Mutations in a minibinder against a PadR domain protein

The binder covers a surface made of helices, strands and loops on a PadR N-terminal domain-containing transcription regulator from Actinomycetota, where aromatic side chains and prolines lie among charged residues. All structures here are predictions, and effects on binding are computed from them rather than measured.

Target sequence: MADEEKRTDDGAEVENRWSCPRGLAGRGRLRQSLMETALLTCLAHGPAHGYRLIELVEDMVGGQTRVDPGSVYRVLRALEEDGGVVSTWEEQTSGPSRRTYELTERGRLLLAQWAEFLERRVQALAALAEMARSALTVASEEGAAPTDWDKVLD

Starting 93-residue binder: DEYEEVDEMMRDLLEEFAERFPGLASERPFDPGQYTDESEGSIEKWLAMFDYFRQTLDRIRGRENEALYRRVERKIDDLFRLIMRVKRRRRRQ

A model of the two together, with the target as the first chain:
């Protein structure tokens, strides 16, 4: 069920139940969708530096898996290009300037879309899990007729 | 020592960037030798420099040969992981 594809390409996209906000791919990339949602969620709480966002995303969605820093920065760039976040350079008394990201109103709308998308995926996963459990209790199949898949999926 | 390893990686990256992007190397001078302890201030400066390297690398994406880009990217990400290891060790103490 989970979409394990790692690339954002132009595969099957139309009317796919895994269609993502911002058109990230019709094949659905659960890790990618979780990372974008996590980044937007962090920024909804306040501005943050890119390196801090890597830490926060790892805490939210990485589990035992480290997040690729390049992926975080690539997503932040794409969000900025789409108008979902803005960034500014902070001057410091010593050392290099730091880049701070901030959520925009468009970014808040995108976050709401991601929240709805993930909610639908959780419901789909829950339904599939229930069907799997039910299938373990089904008696042996009999008869010559094909399975009525419309009935089973109700 | 991990501080010395961070300092070495920083200097290596600064030299690489100065060689490839000389205008950027002079934009905001940075001497990693000033940040040789595990203080919170030093770690934050290291992370700010990591952010600078990452952002700079992103600007040249698609404009350099792939092998060079990937080599520099790996060095930057290794630096981040080393800094985070130091930061996490300090938190446990």
């Amino acid at each position: 069920m989970a979409d394990e594809e790692k690339r954002t390409d132009d595969g099957a996209e139309v009317e796919n139940r895994w269609s993502c906000p911002r058109g990230l791919a019709g094949r659905g990339r659960l890790r990618q969708s979780l990372m974008e949602t996590a980044l937007l969620t962090c920024l909804a709480h306040g501005p943050a530096h890119g390196y801090r966002l890597i830490e926060l995303v790892e805490d939210m969605v990485g589990g035992q898996t480290r997040v690729d820093p390049g992926s975080v920065y690539r997503v932040l760039r794409a969000l900025e290009e789409d108008g979902g976040v803005v960034s500014t350079w902070e001057e410091q008394t010593s050392g290099p300037s730091r880049r701070t990201y901030e959520l925009t109103e468009r970014g808040r709308l995108l976050l709401a879309q991601w929240a709805e998308f993930l909610e639908r995926r959780v419901q789909a996963l829950a339904a599939l899990a229930e069907m799997a459990r039910s299938a373990l209790t089904v008696a042996s199949e009999e008869g010559a007729a094909p399975t009525d898949w419309d009935k089973v999926l109700d | 020592d991990e501080y010395e390893e961070v300092d070495e990686m920083m200097r290596d990256l600064l030299e690489e960037f100065a060689e490839r992007f000389p205008g950027l190397a002079s934009e905001r001078p940075f001497d990693p030798g000033q940040y040789t302890d595990e203080s919170e201030g030093s770690i934050e400066k290291w992370l700010a420099m990591f952010d600078y390297f990452r952002q700079t690398l992103d600007r040249i994406r698609g404009r350099e040969n792939e092998a060079l880009y990937r080599r520099v990217e790996r060095k930057i990400d290794d630096l981040f992981r080393l800094i985070m290891r130091v930061k996490r060790r300090r938190r446990r103490q």

The binder meets the target mainly through its second and third helices. Each mutant is made from, and compared with, the best design so far, called the parent.

Once arginine 81 is mutated to histidine, the binder is predicted to grip the target more loosely than the parent does. From the third helix, Arg81 forms a salt bridge with target Glu58, lies against Arg66 and hydrogen bonds to the Val67 backbone. Histidine keeps the latter contacts and reaches target Pro69, but this shorter, mostly neutral side chain loses the salt bridge, a likely cost.

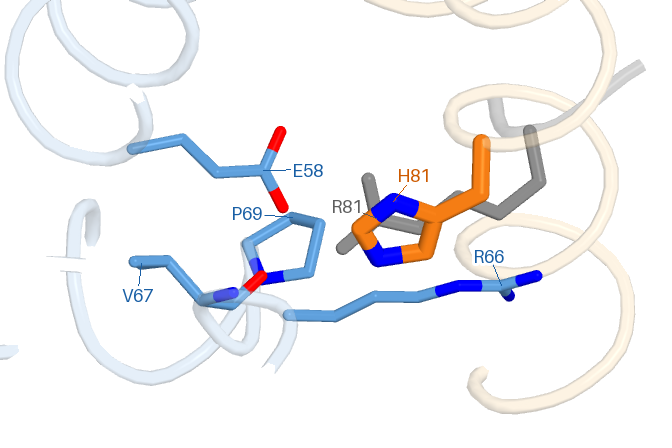
Arginine 81 (gray, old) to histidine (orange, new), with target Glu58, Arg66, Val67 and Pro69 (blue). Throughout, dashed lines are the polar contacts of just the one model drawn; some don't hold up in repeat predictions, and the text doesn't count them.

With glutamine 55 changed to histidine, the binder roughly matches the parent in predicted binding. Both side chains extend from the second helix onto target Trp89 and Arg99 and hydrogen bond to the arginine. Glutamine's bond to target Tyr101 disappears at little apparent cost, and the parent is retained.

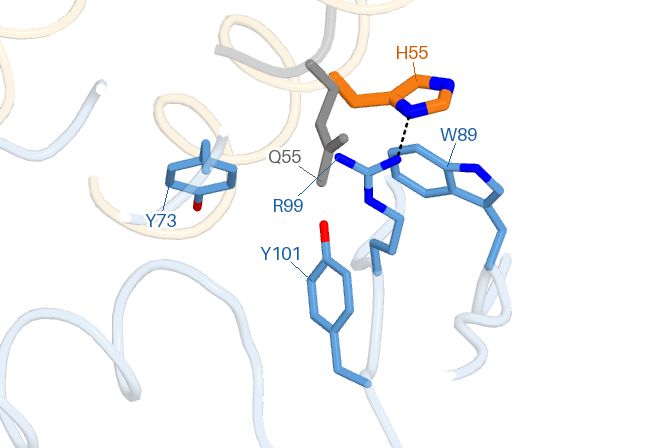
Glutamine 55 to histidine, with target Trp89, Arg99 and Tyr101.

If glutamate 73 is mutated to leucine, binding is expected to go down. This third-helix glutamate only grazes target Gly70, and leucine makes no lasting contact. Elsewhere, binder Arg28 and Asp51 lose hydrogen bonds to target Ser97 and the Arg99 backbone, respectively. The local contacts do not explain the decline, which may be indirect.

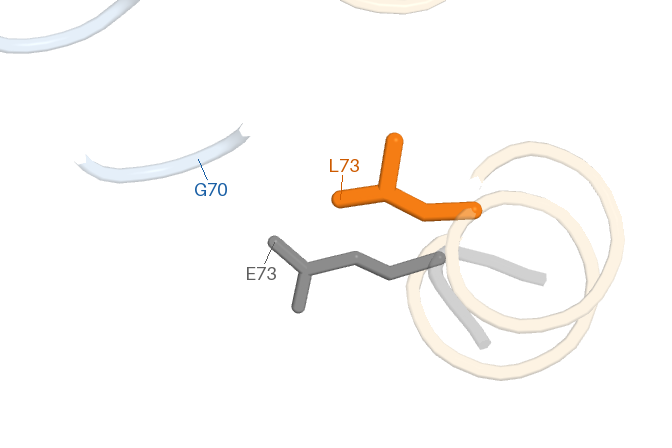
Glutamate 73 to leucine, with target Gly70.

Introduced together, arginine 28 to tyrosine, leucine 47 to tryptophan and glutamine 55 to tryptophan produce a predicted loss in binding. Loop residue 28 trades its hydrogen bond to target Ser97 for packing against Trp89. On the second helix, Trp47 still meets target Tyr51, while Trp55 keeps glutamine's packing without its hydrogen bonds. Binder Arg81 also loses its salt bridge and backbone bond, suggesting that the added bulk shifts the interface, though no single mutation can be blamed.

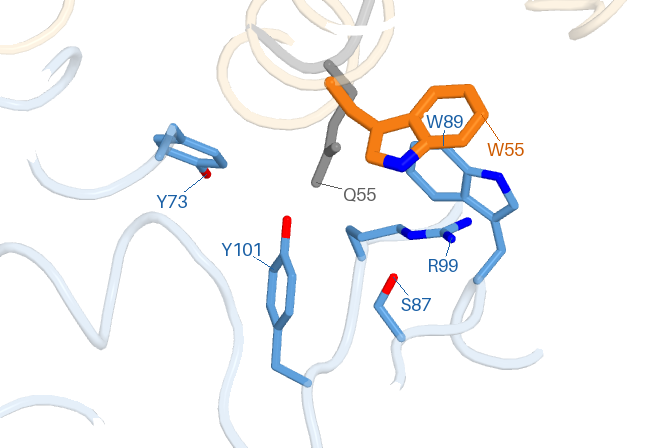
Glutamine 55 to tryptophan, with target Trp89, Arg99 and Tyr101.

For aspartate 58 to glutamine, the computed verdict on binding is favorable. This second-helix position gives up a salt bridge with target Arg77 and instead rests against Tyr73, while binder Lys45 gains a hydrogen bond to target Ser94. The longer, neutral side chain may suit the neighboring aromatic ring better than a carboxylate does. This mutant becomes the parent.

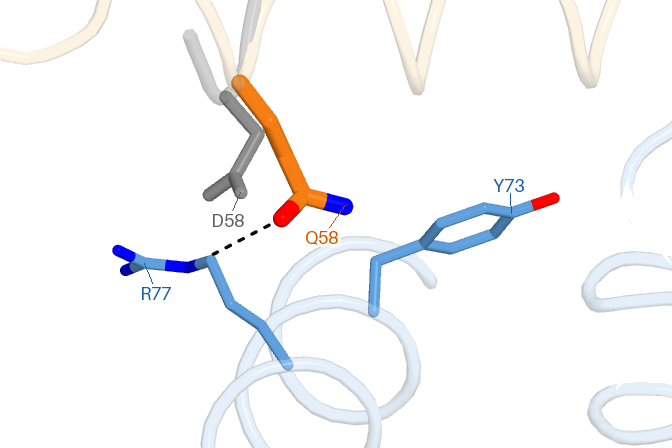
Aspartate 58 to glutamine, with target Tyr73 and Arg77.

Once leucine 47 to valine, aspartate 51 to proline and glutamine 58 to methionine are combined, the modelled grip is far looser than the parent's. In the parent, these second-helix residues engage target Tyr51, Tyr73 and the Arg99 backbone. The mutant cannot be placed reliably on the target. Proline cannot reproduce aspartate's hydrogen bonds and tends to break helices, making it a plausible but unproven cause.

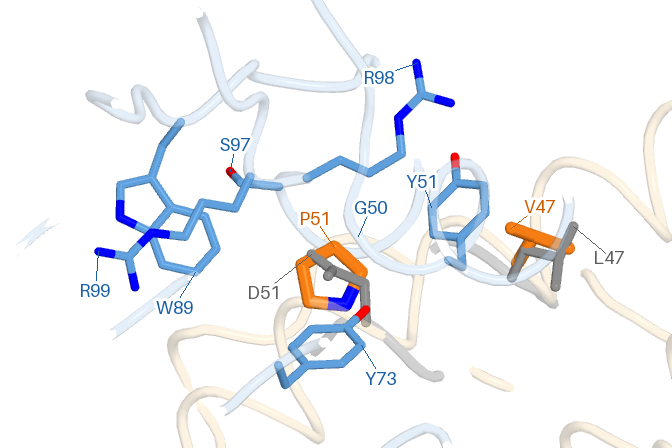
Aspartate 51 to proline and leucine 47 to valine, overlaid on the parent's pose, with target Tyr51, Tyr73 and Arg99.

With lysine 45 to proline, glutamine 55 to phenylalanine and arginine 81 to lysine in place, the binder is predicted to underperform the parent. Pro45, in the second helix, loses the bond to target Ser94 and only brushes Pro96. Phe55 lies against target Trp89 and Arg99 but offers no hydrogen bonds. Lys81 preserves arginine's charge yet holds none of its contacts. Any of these losses could contribute.

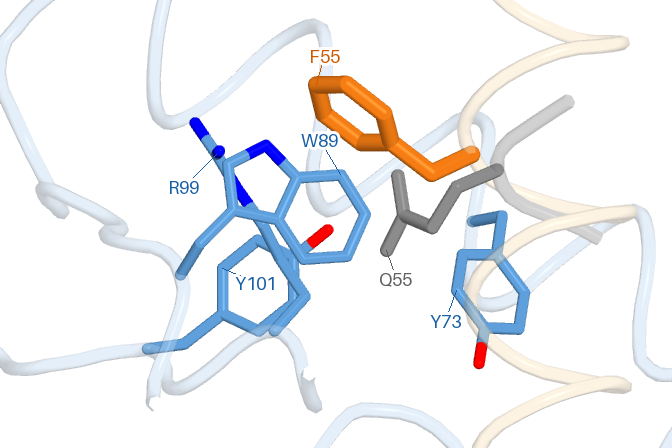
Glutamine 55 to phenylalanine, with target Trp89, Arg99 and Tyr101.

If lysine 45 is mutated to aspartate, computed binding stays about flat. The charge reversal replaces a hydrogen bond to target Ser94 with a salt bridge to Arg98, while binder Arg28 loses its bond to target Ser97. Gain and losses may cancel, and the mutation is not kept.

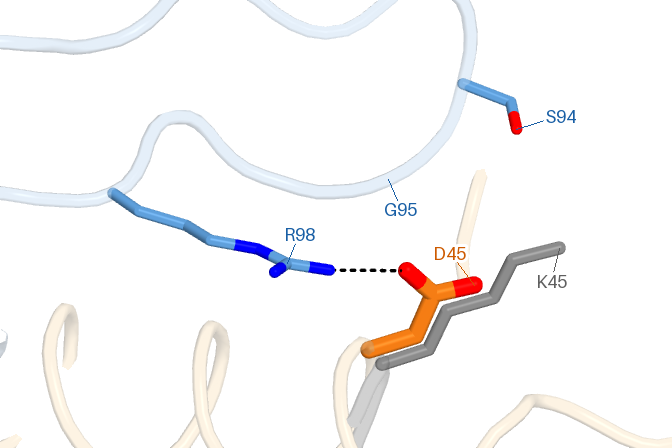
Lysine 45 to aspartate, with target Ser94, Gly95 and Arg98.

Introduced into the parent that now carries Gln58, arginine 81 to histidine again produces a predicted loss in binding. Here histidine touches only target Pro69, giving up the Glu58 salt bridge, the Arg66 packing and the Val67 backbone bond. Arginine's reach and broad hydrogen-bonding group seem to outweigh any repulsion from target Arg66.

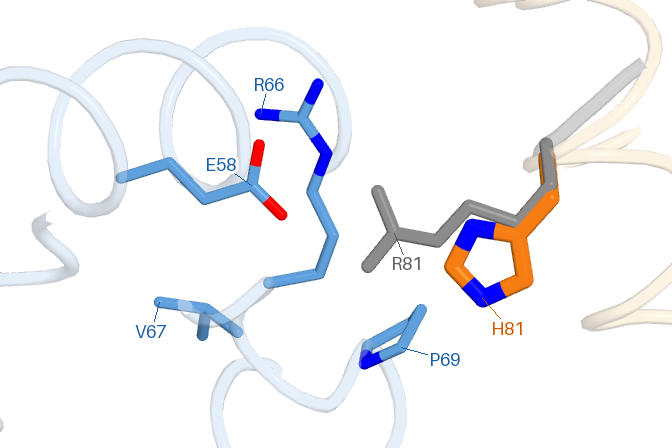
Arginine 81 to histidine, with target Glu58, Arg66, Val67 and Pro69.

For alanine 48 to methionine, aspartate 51 to leucine and glutamine 55 to tryptophan together, the predicted verdict is strongly unfavorable. In the parent's second helix, Ala48 fits against target Pro96 and Arg98, while binder Asp51 and Gln55 supply hydrogen bonds. No trustworthy arrangement emerges for the mutant complex. Larger hydrophobic side chains may crowd this face while removing its polar anchors.

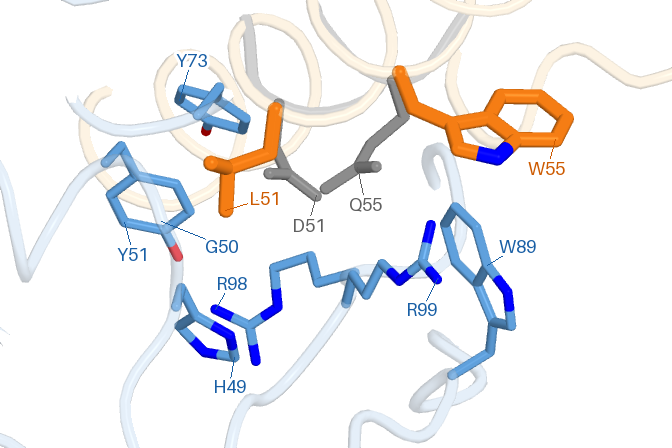
Glutamine 55 to tryptophan and aspartate 51 to leucine, overlaid on the parent's pose, with target Tyr51, Tyr73, Trp89 and Arg99.

Once tyrosine 52 to glutamine, arginine 54 to tyrosine and aspartate 77 to asparagine are made, the binder is expected to grip the target more tightly than the parent does. On the second helix, Gln52 keeps the contact with target Pro96, adds Trp89 and hydrogen bonds to the Ser97 backbone. Where Arg54 met only target Tyr73, tyrosine also covers Pro69 and Gly70 and bonds to the glycine backbone. On the third helix, Asn77 stays against target Pro69 while removing a negative charge near Asp68. Binder Gln55 loses its contact with target Tyr73 and its bond to Arg99. Broader packing, backbone bonds and reduced repulsion may all help, and the three mutations are carried forward together.

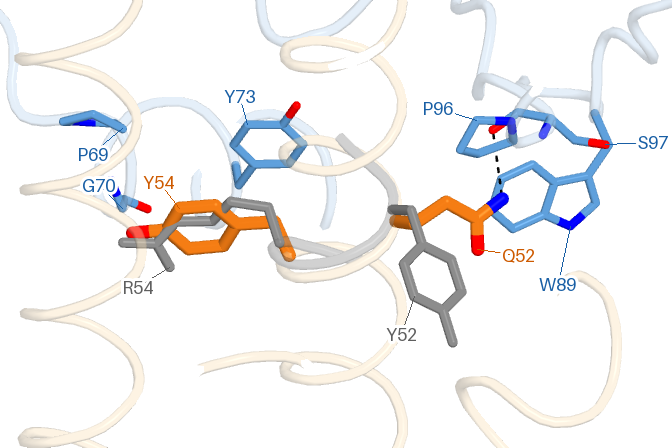
Arginine 54 to tyrosine and tyrosine 52 to glutamine, with target Pro69, Gly70, Tyr73, Trp89, Pro96 and Ser97.

With leucine 14 changed to threonine, the binder is modelled to perform about as well as the new parent. Neither side chain makes persistent contact with the target from this first-helix position, which fits the outcome. Leucine stays.

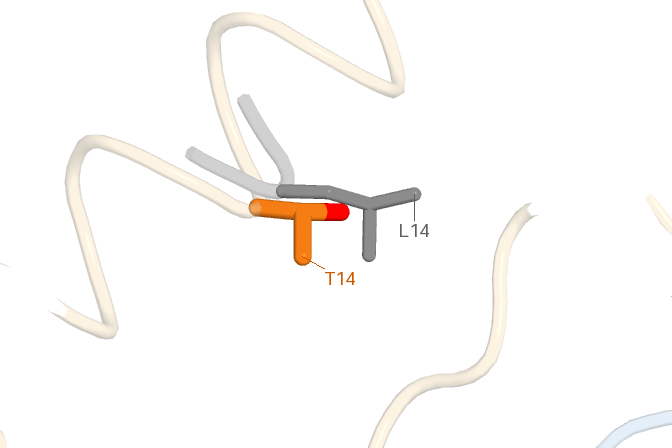
Leucine 14 to threonine, with no target residue near enough to show.

If arginine 28 to methionine, glutamate 73 to isoleucine and arginine 88 to tyrosine are applied, predicted binding falls steeply. In this parent the original residues form salt bridges with target Glu91, Arg74 and Glu58, respectively. Met28 and Ile73 have no stable partner, and Tyr88, on the third helix, scarcely reaches target Glu55. The charge pairs probably matter collectively.

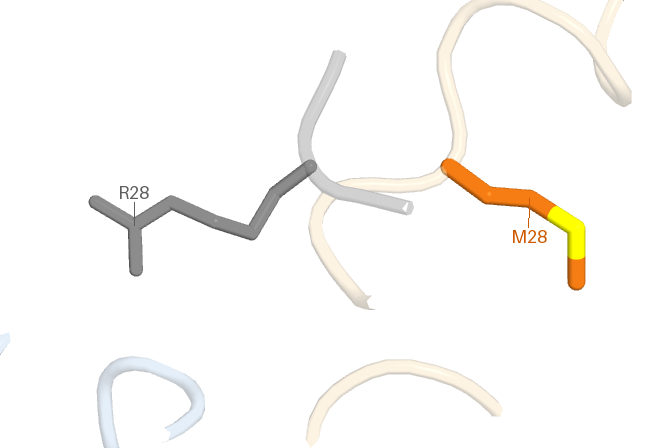
Arginine 28 to methionine, with the parent overlaid on the mutant's pose and no target residue near enough to show.

Introduced into the parent, leucine 47 to serine, tyrosine 54 to leucine and arginine 91 to glutamine produce a large computed loss in binding. Ser47 still touches target Tyr51 and adds a hydrogen bond to Arg98. Leu54 loses both packing and bonding with target Gly70, and third-helix Gln91 loses the salt bridge to target Glu55. Binder Phe50 parts from target Ile54 and Tyr73, while binder Asp51 exchanges its bond to target Tyr73 for links to Arg98 and the Tyr51 backbone. The new contacts apparently cannot offset this rearrangement of the interface's center.

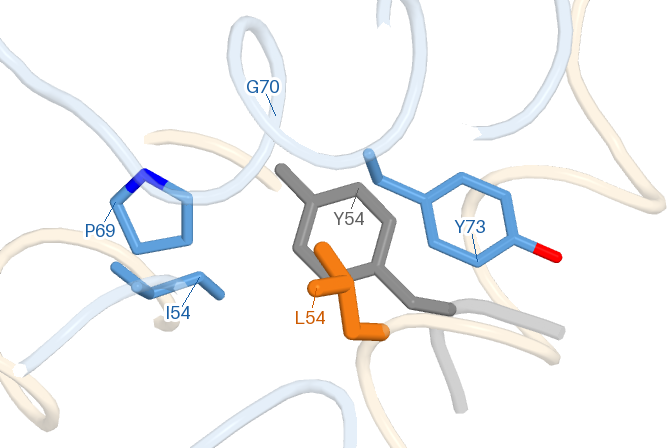
Tyrosine 54 to leucine, with target Ile54, Pro69, Gly70 and Tyr73.

For aspartate 51 to methionine, the predicted binding verdict is strongly unfavorable. Aspartate sits against target Tyr51 and hydrogen bonds to Tyr73 and the Arg99 backbone, linking the target's helices to a strand. Methionine leaves the binder without a well-defined bound position. Because the mutation stands alone, it points to a need for a short hydrogen-bond acceptor here, consistent with the mutants containing proline or leucine.

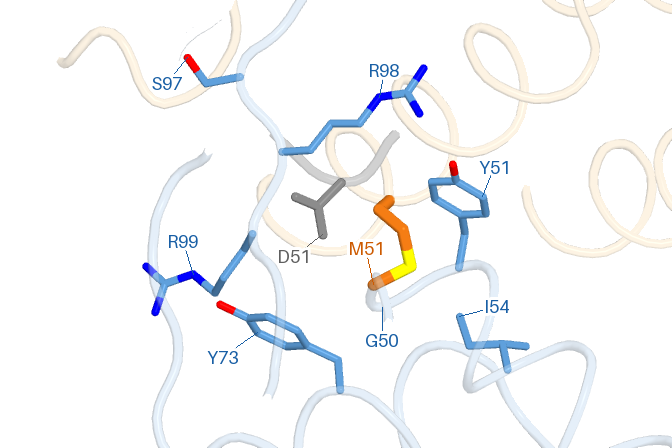
Aspartate 51 to methionine, with target Tyr51, Tyr73 and Arg99.

The best design combines tyrosine 52 to glutamine, arginine 54 to tyrosine, aspartate 58 to glutamine and aspartate 77 to asparagine. It is predicted to bind far better than the starting binder, and its interface is modelled with confidence.

Final sequence: DEYEEVDEMMRDLLEEFAERFPGLASERPFDPGQYTDESEGSIEKWLAMFDQFYQTLQRIRGRENEALYRRVERKINDLFRLIMRVKRRRRRQ

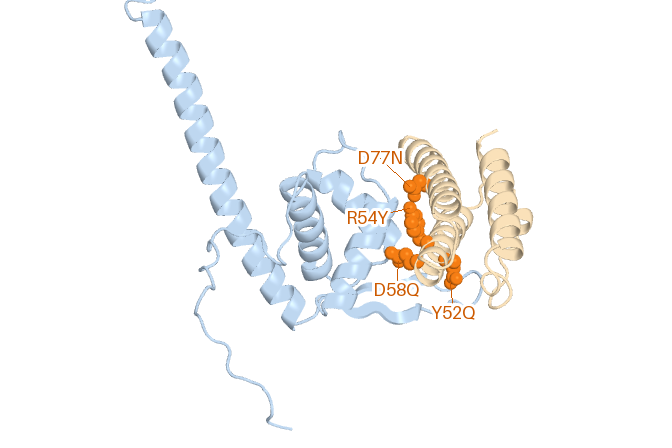
The final complex, with the target pale blue, the binder pale orange and the mutated side chains as orange spheres.

Against this target, the predictions favor a second helix anchored by Asp51, with binder Leu47, Phe50 and third-helix Phe80 covering the patch of target Tyr51, Ile54, Pro69 and Tyr73. They prefer glutamine to aspartate at binder position 58. As a group, they also favor a hydrogen-bonding aromatic ring at 54, an amide reaching the target backbone at 52 and a neutral amide at 77. Position 55 accepts glutamine or histidine, each able to pack and hydrogen bond.

Around this center, the models favor complementary charges: binder Arg28 with target Glu91, binder Glu73 with target Arg74, and binder Lys87, Arg88 and Arg91 with target Glu55 and Glu58. Arginine is preferred at binder position 81 in the earlier parents, although its salt bridge is absent from the final model. The predictions argue most clearly against a hydrophobic replacement for Asp51. Helical prolines, large hydrophobic rings at 55 and the removal of several salt bridges at once also appear best avoided, though that evidence comes only from combined mutations.